The target is a T9SS type A sorting domain-containing protein from Calditrichota, and the sequence here may be just one domain of it. The binder is a nanobody, and both chains are numbered sequentially rather than by an antibody scheme.

Target sequence: MTGVGWAAQNQIFSAADHSLPALQQNQPNPFKYSTRIEYQLPGTNQVILKIYNILGQEIKTLVNEIQNEGIYTVEWDGTDWQGSEVAGGIYFCRLHTGDLVQTRRIILLK

Starting nanobody: QVQLQESGGGLVQPGGSLRLSCAASGTILSIGSTGWYRQAPGKERELVASIFSSGRTRYAESVEGRFTISRDNVKNTLYLQMNSLKPEDTAMYYCRDGRRNSWGQGTQVTVSS

In silico complex, binder last:
């Protein structure tokens, strides 16, 4: 078993019809402690991944950088940009890359 | 560049203790949430313990009362004191910095009779 980190390594995916980003449903969902958010990039682009509350207010930016083609996993532990716990409830994870926006609903249990 | 270096893992008998350390550079642990995660063979990664920017701690149910997370803000180092270790605690343990979403390489903890 390699020590290649599940959080830091990309599996290159080069299938013919993967020109669009793919934001997966977070796992676990609902979550109590921490959740994994996976997305796929078909090519190099600026990636912005953010958490919002039900009022549309930004809670935290999880990713804001240029990333190459690949599969990425990012953890959210239910905290805001100051590192403080947020209330239980419904949140939204929004992936913005190029001209595309995808959103998934996240349920945090307290 | 963020670097998280875990140490302190090893082989220990049931009931024993280990103290894990995570030295950080390229990030400041105290201004975000940080924590320890573990992954046993064939299992999903799970949170073990978190320490928030306020200093408040949170523990997974399976380790509460046995493990203690702490942070030395001067040394920029995260610790996990593990007492009353059980075979079920056998896993690779990873340090995570939540602000930079960065991970260490892990340190192995093996609890066997």
């Amino acid at each position: 078993m390699t020590g290649v980190g599940w959080a830091a390594q990309n599996q290159i995916f080069s299938a013919a019809d993967h020109s669009l980003p793919a934001l997966q449903q977070n796992q676990p969902n609902p979550f109590k402690y921490s959740t994994r958010i996976e997305y796929q990039l078909p090519g190099t682009n600026q990636v912005i991944l953010k958490i919002y509350n039900i009022l549309g207010q930004e809670i935290k930016t999880l990713v804001n950088e240029i990333q190459n083609e690949g599969i990425y996993t990012v953890e959210w532990d239910g905290t805001d940009w100051q590192g403080s716990e947020v209330a239980g409830g419904i949140y939204f994870c929004r992936l913005h890359t190029g001209d595309l926006v995808q959103t998934r609903r996240i349920i945090l249990l307290k | 560049q963020v670097q998280l270096q875990e140490s302190g893992g090893g082989l220990v008998q049931p009931g024993g203790s280990l103290r894990l350390s995570c030295a950080a550079s390229g990030t400041i642990l105290s201004i975000g949430s940080t924590g320890w995660y573990r992954q046993a063979p064939g299992k999903e990664r799970e949170l073990v313990a978190s320490i928030f920017s306020s200093g408040r701690t949170r523990y997974a149910e399976s380790v509460e009362g046995r493990f203690t997370i702490s942070r030395d803000n001067v040394k920029n180092t995260l610790y996990l004191q593990m007492n009353s270790l059980k075979p079920e605690d056998t896993a690779m343990y990873y340090c995570r910095d939540g602000r930079r979403n960065s991970w260490g390489q892990g340190t192995q903890v093996t609890v066997s009779s």

The site on the target takes in strand residues R36, K60, L62 and T73 to E75, loop residues Y33, S34, D77, T79 and W81 to E85, and helical W6 and Q9. The nanobody meets it with its framework as well as its CDRs. Every structure and outcome here is computed, with no affinity measured. Each mutant is built on and compared with the baseline, the best design so far, which begins as the starting sequence.

Should the binder carry G32V, its affinity for the target is predicted to fall. This CDR1 glycine only grazes target G83, and with valine the complex cannot be modelled reliably. Glycine may allow a backbone shape or a close approach that a branched side chain prevents. The edit is dropped.

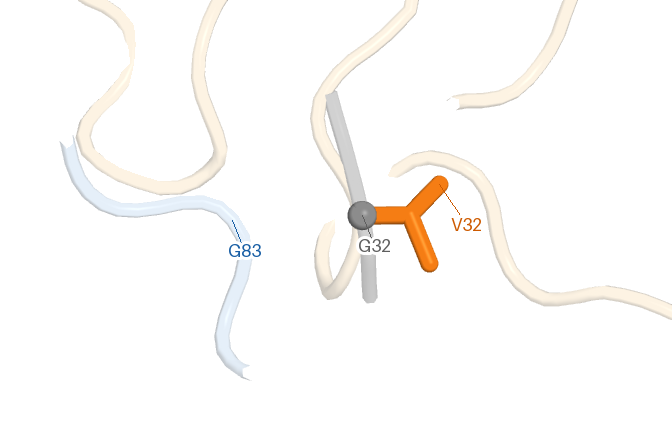
G32V near target G83, with the old residue in gray, the new side chain in orange and the target in blue. Throughout, dashed lines are the polar contacts of just the one model drawn; a bond that most other predictions lack is treated as absent in the text.

Applied to this binder, F52N is predicted to be severely detrimental to binding. In CDR2, the F52 ring rests against target T79 and E85, whereas the mutant has no dependable placement on the target. Small, polar asparagine probably cannot replace that broad, flat surface, and the baseline stands.

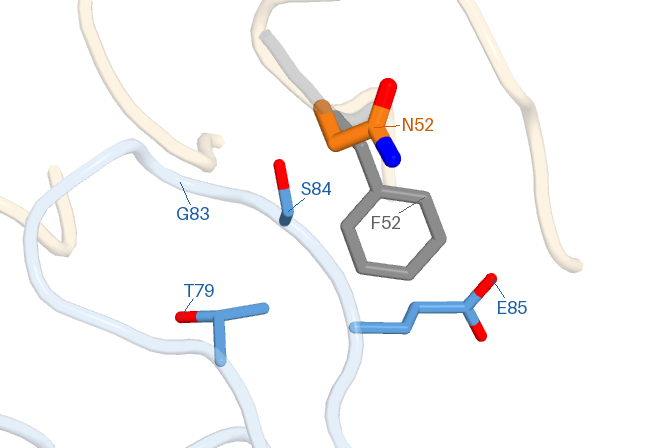
F52N laid onto the baseline pose, with target T79, G83, S84 and E85.

Swapped into the baseline, R58I+Y59M impairs predicted binding. Binder R58, in CDR2, lies against target Y33 and forms a salt bridge with E85, though it also sits near the like-charged K110. Isoleucine keeps only the Y33 contact, and M59 loses the faint touch its tyrosine had on that same ring. Elsewhere, binder S33 stops packing against target T79, and binder R45 loses a backbone hydrogen bond to target R36. The cost cannot be assigned to either edit, and neither is kept.

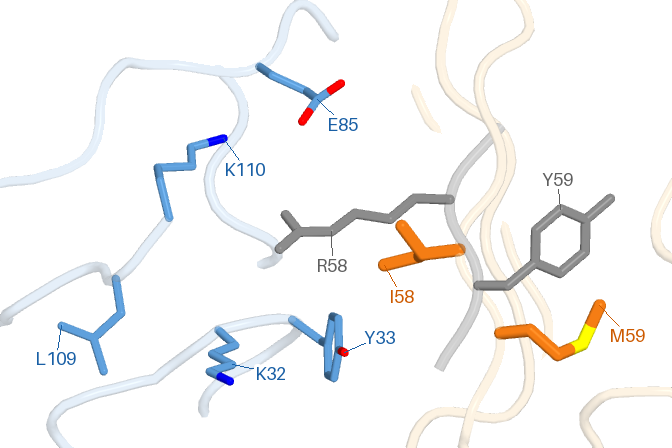
R58I+Y59M, with target Y33, E85 and K110.

With Y59F alone, affinity is expected to hold steady. Either ring at this CDR2 position just brushes target Y33, so the hydroxyl appears to contribute little. The baseline is unchanged.

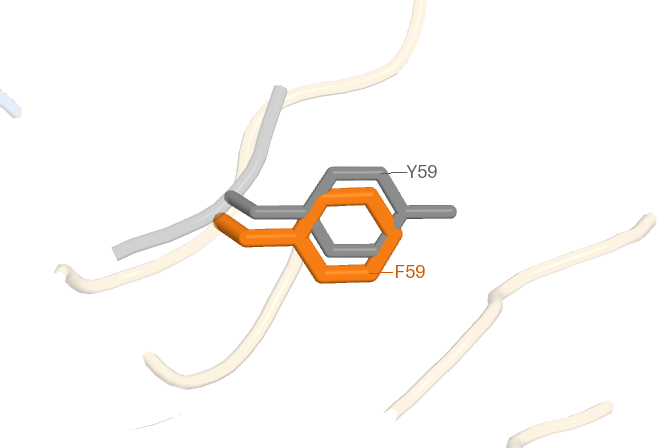
Y59F, with no target residue close enough to be drawn.

S53V+R58N is predicted to be detrimental to binding. Binder S53, in CDR2, hydrogen-bonds to the backbone of target Q82 and G83, and its own backbone pairs with that of G83. Valine still touches G83 but makes none of these bonds. N58 keeps the contact with target Y33 without the E85 salt bridge, and binder S33 again stops packing against target T79. A looser hold on the target's loop is a plausible cause, though the edits are not separated. Both are dropped.

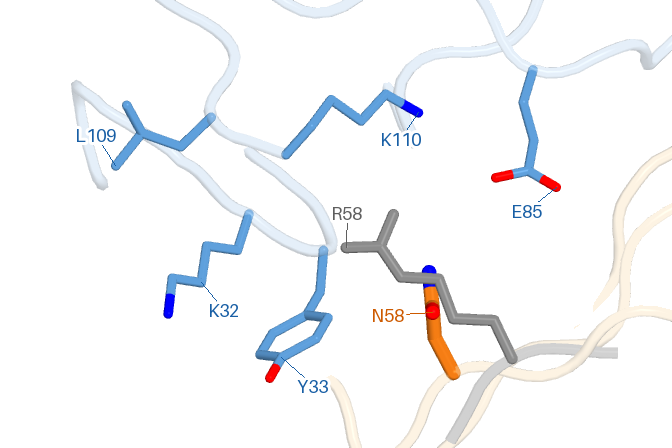
R58N from the S53V+R58N mutant, with target Y33, E85 and K110.

Introducing S33G+S53G+R96E sharply impairs modelled binding, and no credible complex emerges. In the baseline, binder S33 in CDR1 hydrogen-bonds to target D77 and T79, while S53 holds the Q82 and G83 backbone. R96, in CDR3, forms a salt bridge with target D77 and lies along E75, bonding to its backbone. The glycines remove hydroxyls, and glutamate would bring negative charge to an acidic patch. Any of these could contribute, and none is kept.

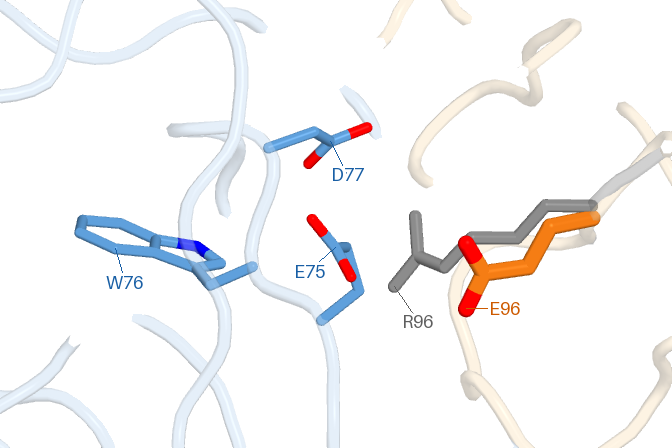
R96E from the S33G+S53G+R96E mutant, laid onto the baseline pose, with target E75, W76 and D77.

Should the binder carry I31E+F52Y+S53T, its predicted affinity rises. Y52 covers target T79 and E85 as phenylalanine did, T53 preserves serine's bonds to the Q82 and G83 backbone, and CDR1 position 31 still only skims Q82. Binder R96 now sits near the like-charged target K60, and binder R45 loses its backbone bond to target R36. The ring and the hydroxyl both survive, but these contacts do not explain the gain or say which edit supplies it. This mutant becomes the baseline.

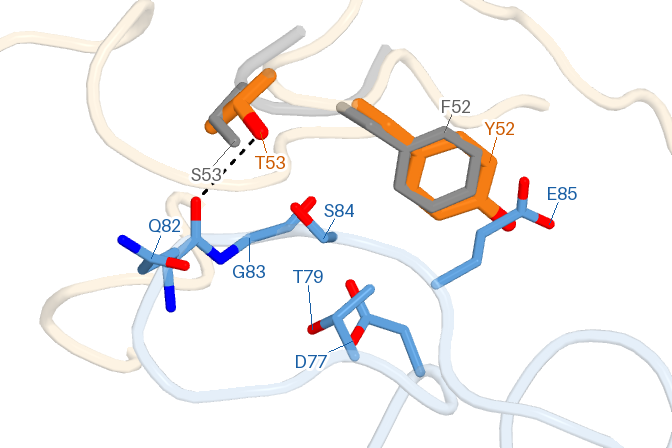
S53T and F52Y from the I31E+F52Y+S53T mutant, with target T79, Q82, G83 and E85.

Applied to this baseline, R58V is predicted to be beneficial. Valine keeps the contact with target Y33 and gives up the salt bridge to E85, so that bridge is dispensable here. A compact nonpolar group may suit the aromatic neighbor, while binder R56 already offers E85 a positive partner. Isoleucine and asparagine also kept the Y33 contact, but came with other edits on an earlier baseline, so they are not clean comparisons. R58V is carried forward.

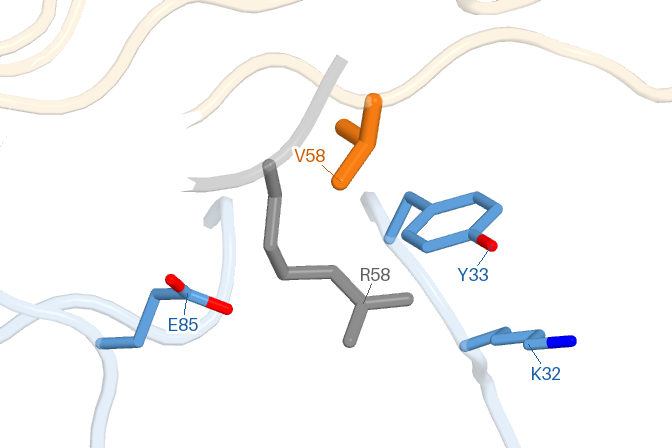
R58V, with target K32, Y33 and E85.

Swapped in together, S33Q+R96N greatly weakens predicted binding, leaving the binder's position uncertain. Both original residues engage target D77, S33 by a hydrogen bond and R96 by a salt bridge. Glutamine may be too long for the serine's place, while asparagine lacks the charge and reach that let arginine span target E75 and D77. Their shares are unknown, and the baseline stays.

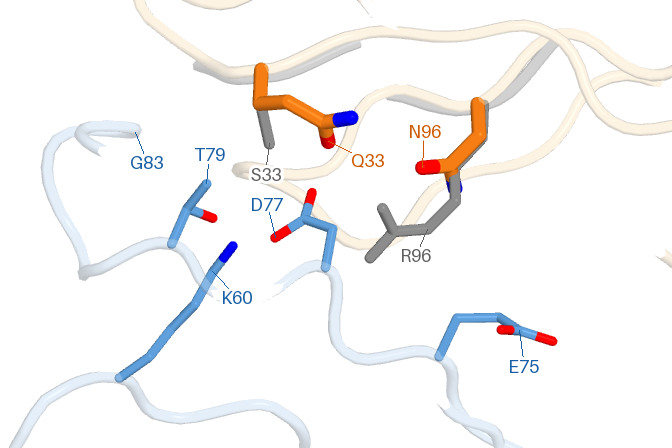
S33Q+R96N, with target K60, E75, D77 and T79.

If the binder takes T53F+R96Y, its affinity is expected to fall steeply. No trustworthy complex is obtained. Phenylalanine has no hydroxyl for the target's Q82 and G83 backbone and may crowd that loop, while tyrosine cannot replace the salt bridge to target D77. Aromatic bulk may be a poor exchange at either polar contact, and both edits are discarded.

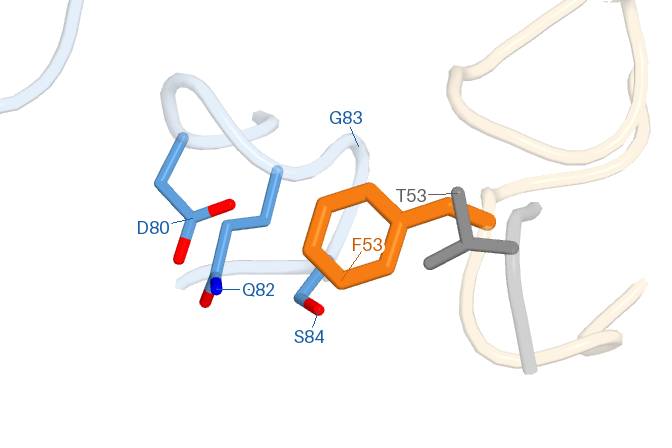
T53F from the T53F+R96Y mutant, laid onto the baseline pose, with target Q82, G83 and S84.

G32K+R56K is predicted to be highly detrimental, with no reliable binding geometry. Binder G32 lies at the edge of target Q82 and G83, and R56 in CDR2 forms a salt bridge with E85. Lysine at 56 retains the charge, though with less reach and hydrogen-bonding capacity. Given the valine result, adding a side chain at 32 is the likelier problem, but R56K is not tested alone. Neither edit is kept.

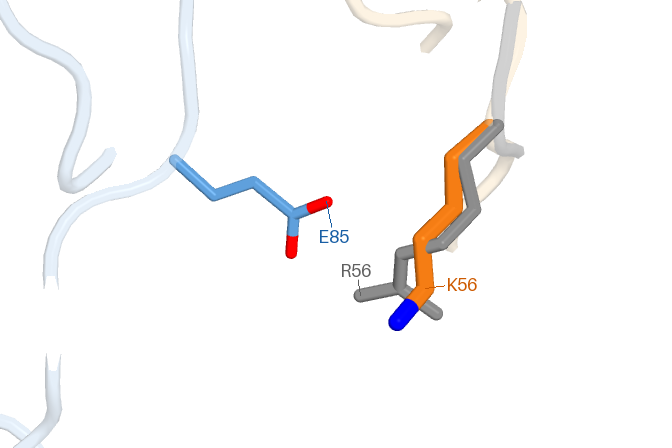
R56K from the G32K+R56K mutant, laid onto the baseline pose, with target E85.

Placed in the baseline, G32K+N101H severely impairs computed binding, and again the complex is unresolved. Binder N101, in CDR3, makes only glancing contact with target L62, V74 and E75. Histidine's effect there is unknown, but the recurring loss whenever G32 is replaced suggests that this position needs glycine's small size or flexibility. The baseline remains.

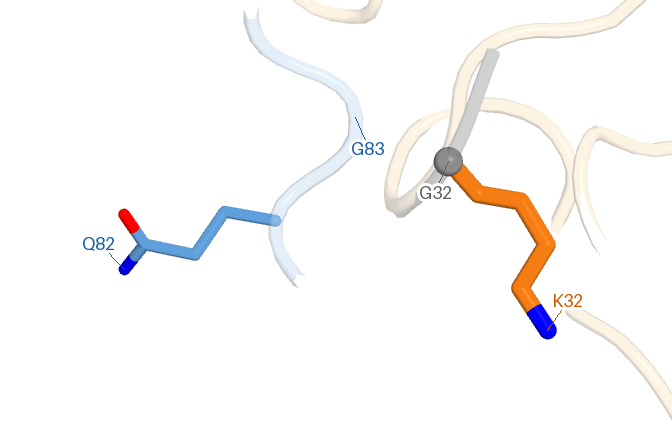
G32K from the G32K+N101H mutant, laid onto the baseline pose, with target Q82 and G83.

Should the binder carry T34N+Y59F, its modelled affinity rises. Binder position 34, in CDR1, has no persistent target contact before or after, and F59 brushes target Y33 just as tyrosine did. Y59F was neutral on the starting design, which hints at N34 or the combination, perhaps acting on the binder's own loop shape. The contacts offer no explanation. Both edits enter the baseline.

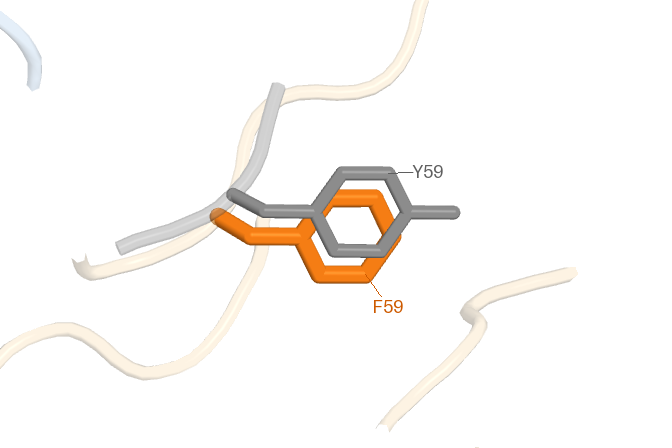
Y59F from the T34N+Y59F mutant, with no target residue close enough to be drawn.

Applied to this binder, Y52R is predicted to be strongly detrimental. Arginine still lies against target T79 and E85, and adds salt bridges to D77 and E85 and a bond to the D77 backbone. However, binder T53 loses its backbone pairing with target G83, binder S33 trades its hydrogen bond to target T79 for simple packing, and binder R45 leaves target W6. The new charge pairs seem to come at the expense of the surrounding fit. As with F52N, the result points to a need for a ring, and Y52 stays.

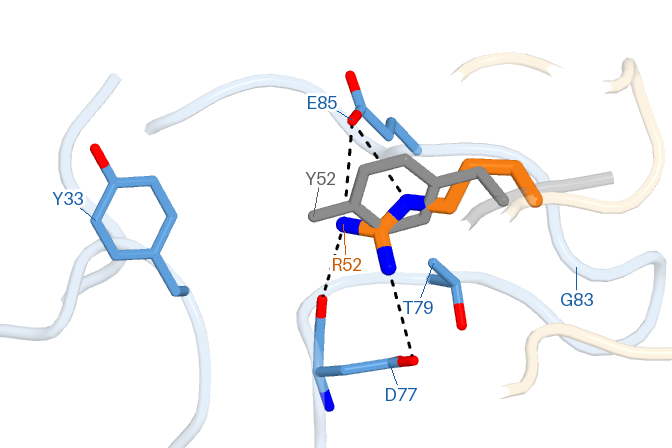
Y52R, with target D77, T79, G83 and E85.

Swapped into the baseline, E31M+T53Q leaves predicted binding essentially unaltered. Binder position 31 remains peripheral, skimming target Q82 but no longer W81. Q53 gives up threonine's side-chain hydrogen bonds, but lies against target Q82 and G83 and keeps the backbone pairing with G83. That pairing, lost with both S53V+R58N and Y52R, may matter more than the hydroxyl itself. The edits are not adopted.

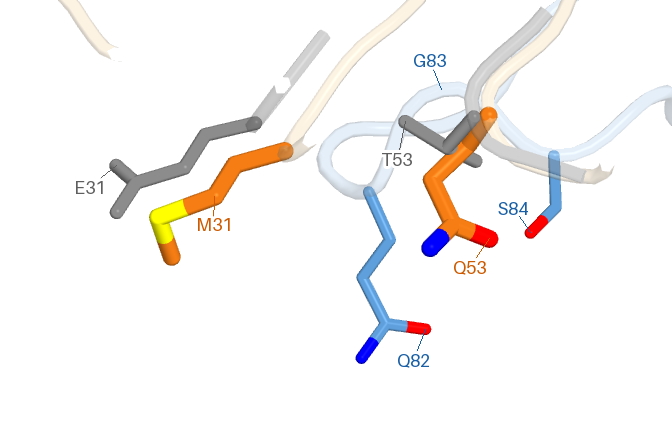
E31M+T53Q, with target Q82, G83 and S84.

With R96N+G98W, affinity is expected to fall sharply, and the binder cannot be placed with any certainty. Asparagine again removes the charge facing target E75 and D77. Binder G98, in CDR3, makes a backbone hydrogen bond to target K60, an approach that tryptophan could obstruct. Every mutant lacking R96 suffers a large predicted loss, although each also carries another edit. Both edits are dropped.

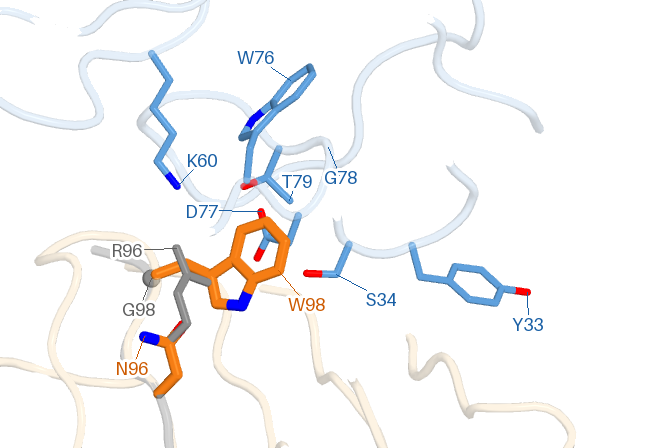
R96N+G98W laid onto the baseline pose, with target K60, W76, D77 and T79.

The best design overall carries I31E+T34N+F52Y+S53T+R58V+Y59F. It is predicted to bind far better than the start, and its interface is modelled with confidence.

Final nanobody: QVQLQESGGGLVQPGGSLRLSCAASGTILSEGSNGWYRQAPGKERELVASIYTSGRTVFAESVEGRFTISRDNVKNTLYLQMNSLKPEDTAMYYCRDGRRNSWGQGTQVTVSS

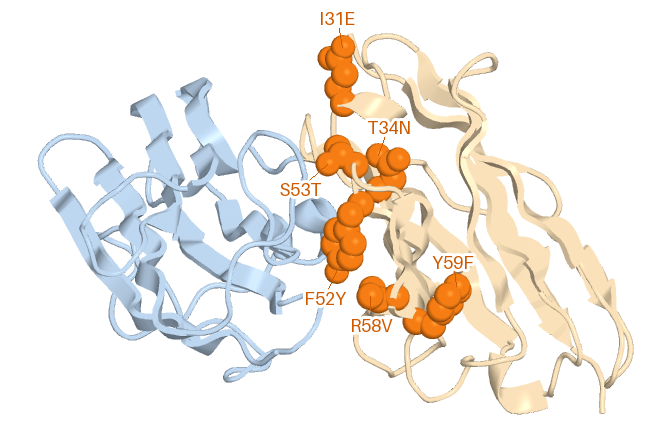
The whole final complex, with the target in pale blue, the binder in pale orange and the side chains that differ from the start as orange spheres.

For this target, the predictions favor a binder that fits closely along the stretch from E75 to E85. They support an aromatic ring at binder position 52 over target T79 and E85, and a polar residue at 53 that preserves the backbone pairing with target G83, with threonine in the best design and glutamine apparently tolerated. They favor valine over arginine at binder 58, against target Y33, and glycine at binder 32. On the weaker evidence of combined edits, it is prudent to retain binder R96 at target E75 and D77, S33 at D77 and T79, R56 at E85, and G98 at K60.

The binder's framework supplies much of the remaining modelled interface, though no mutant tests it. Binder Y37 and L47 lie against target S34, binder E44 and R45 form salt bridges with target R36 and E75 respectively, and binder R45, Y94 and W103 meet target W6. Binder positions 31 and 59 appear more permissive, and N34 is worth retaining despite its unexplained role. The predictions argue against adding a side chain at binder 32, giving up the ring at 52, or removing the positive charge at 96, and against pursuing extra salt bridges that disturb the existing fit.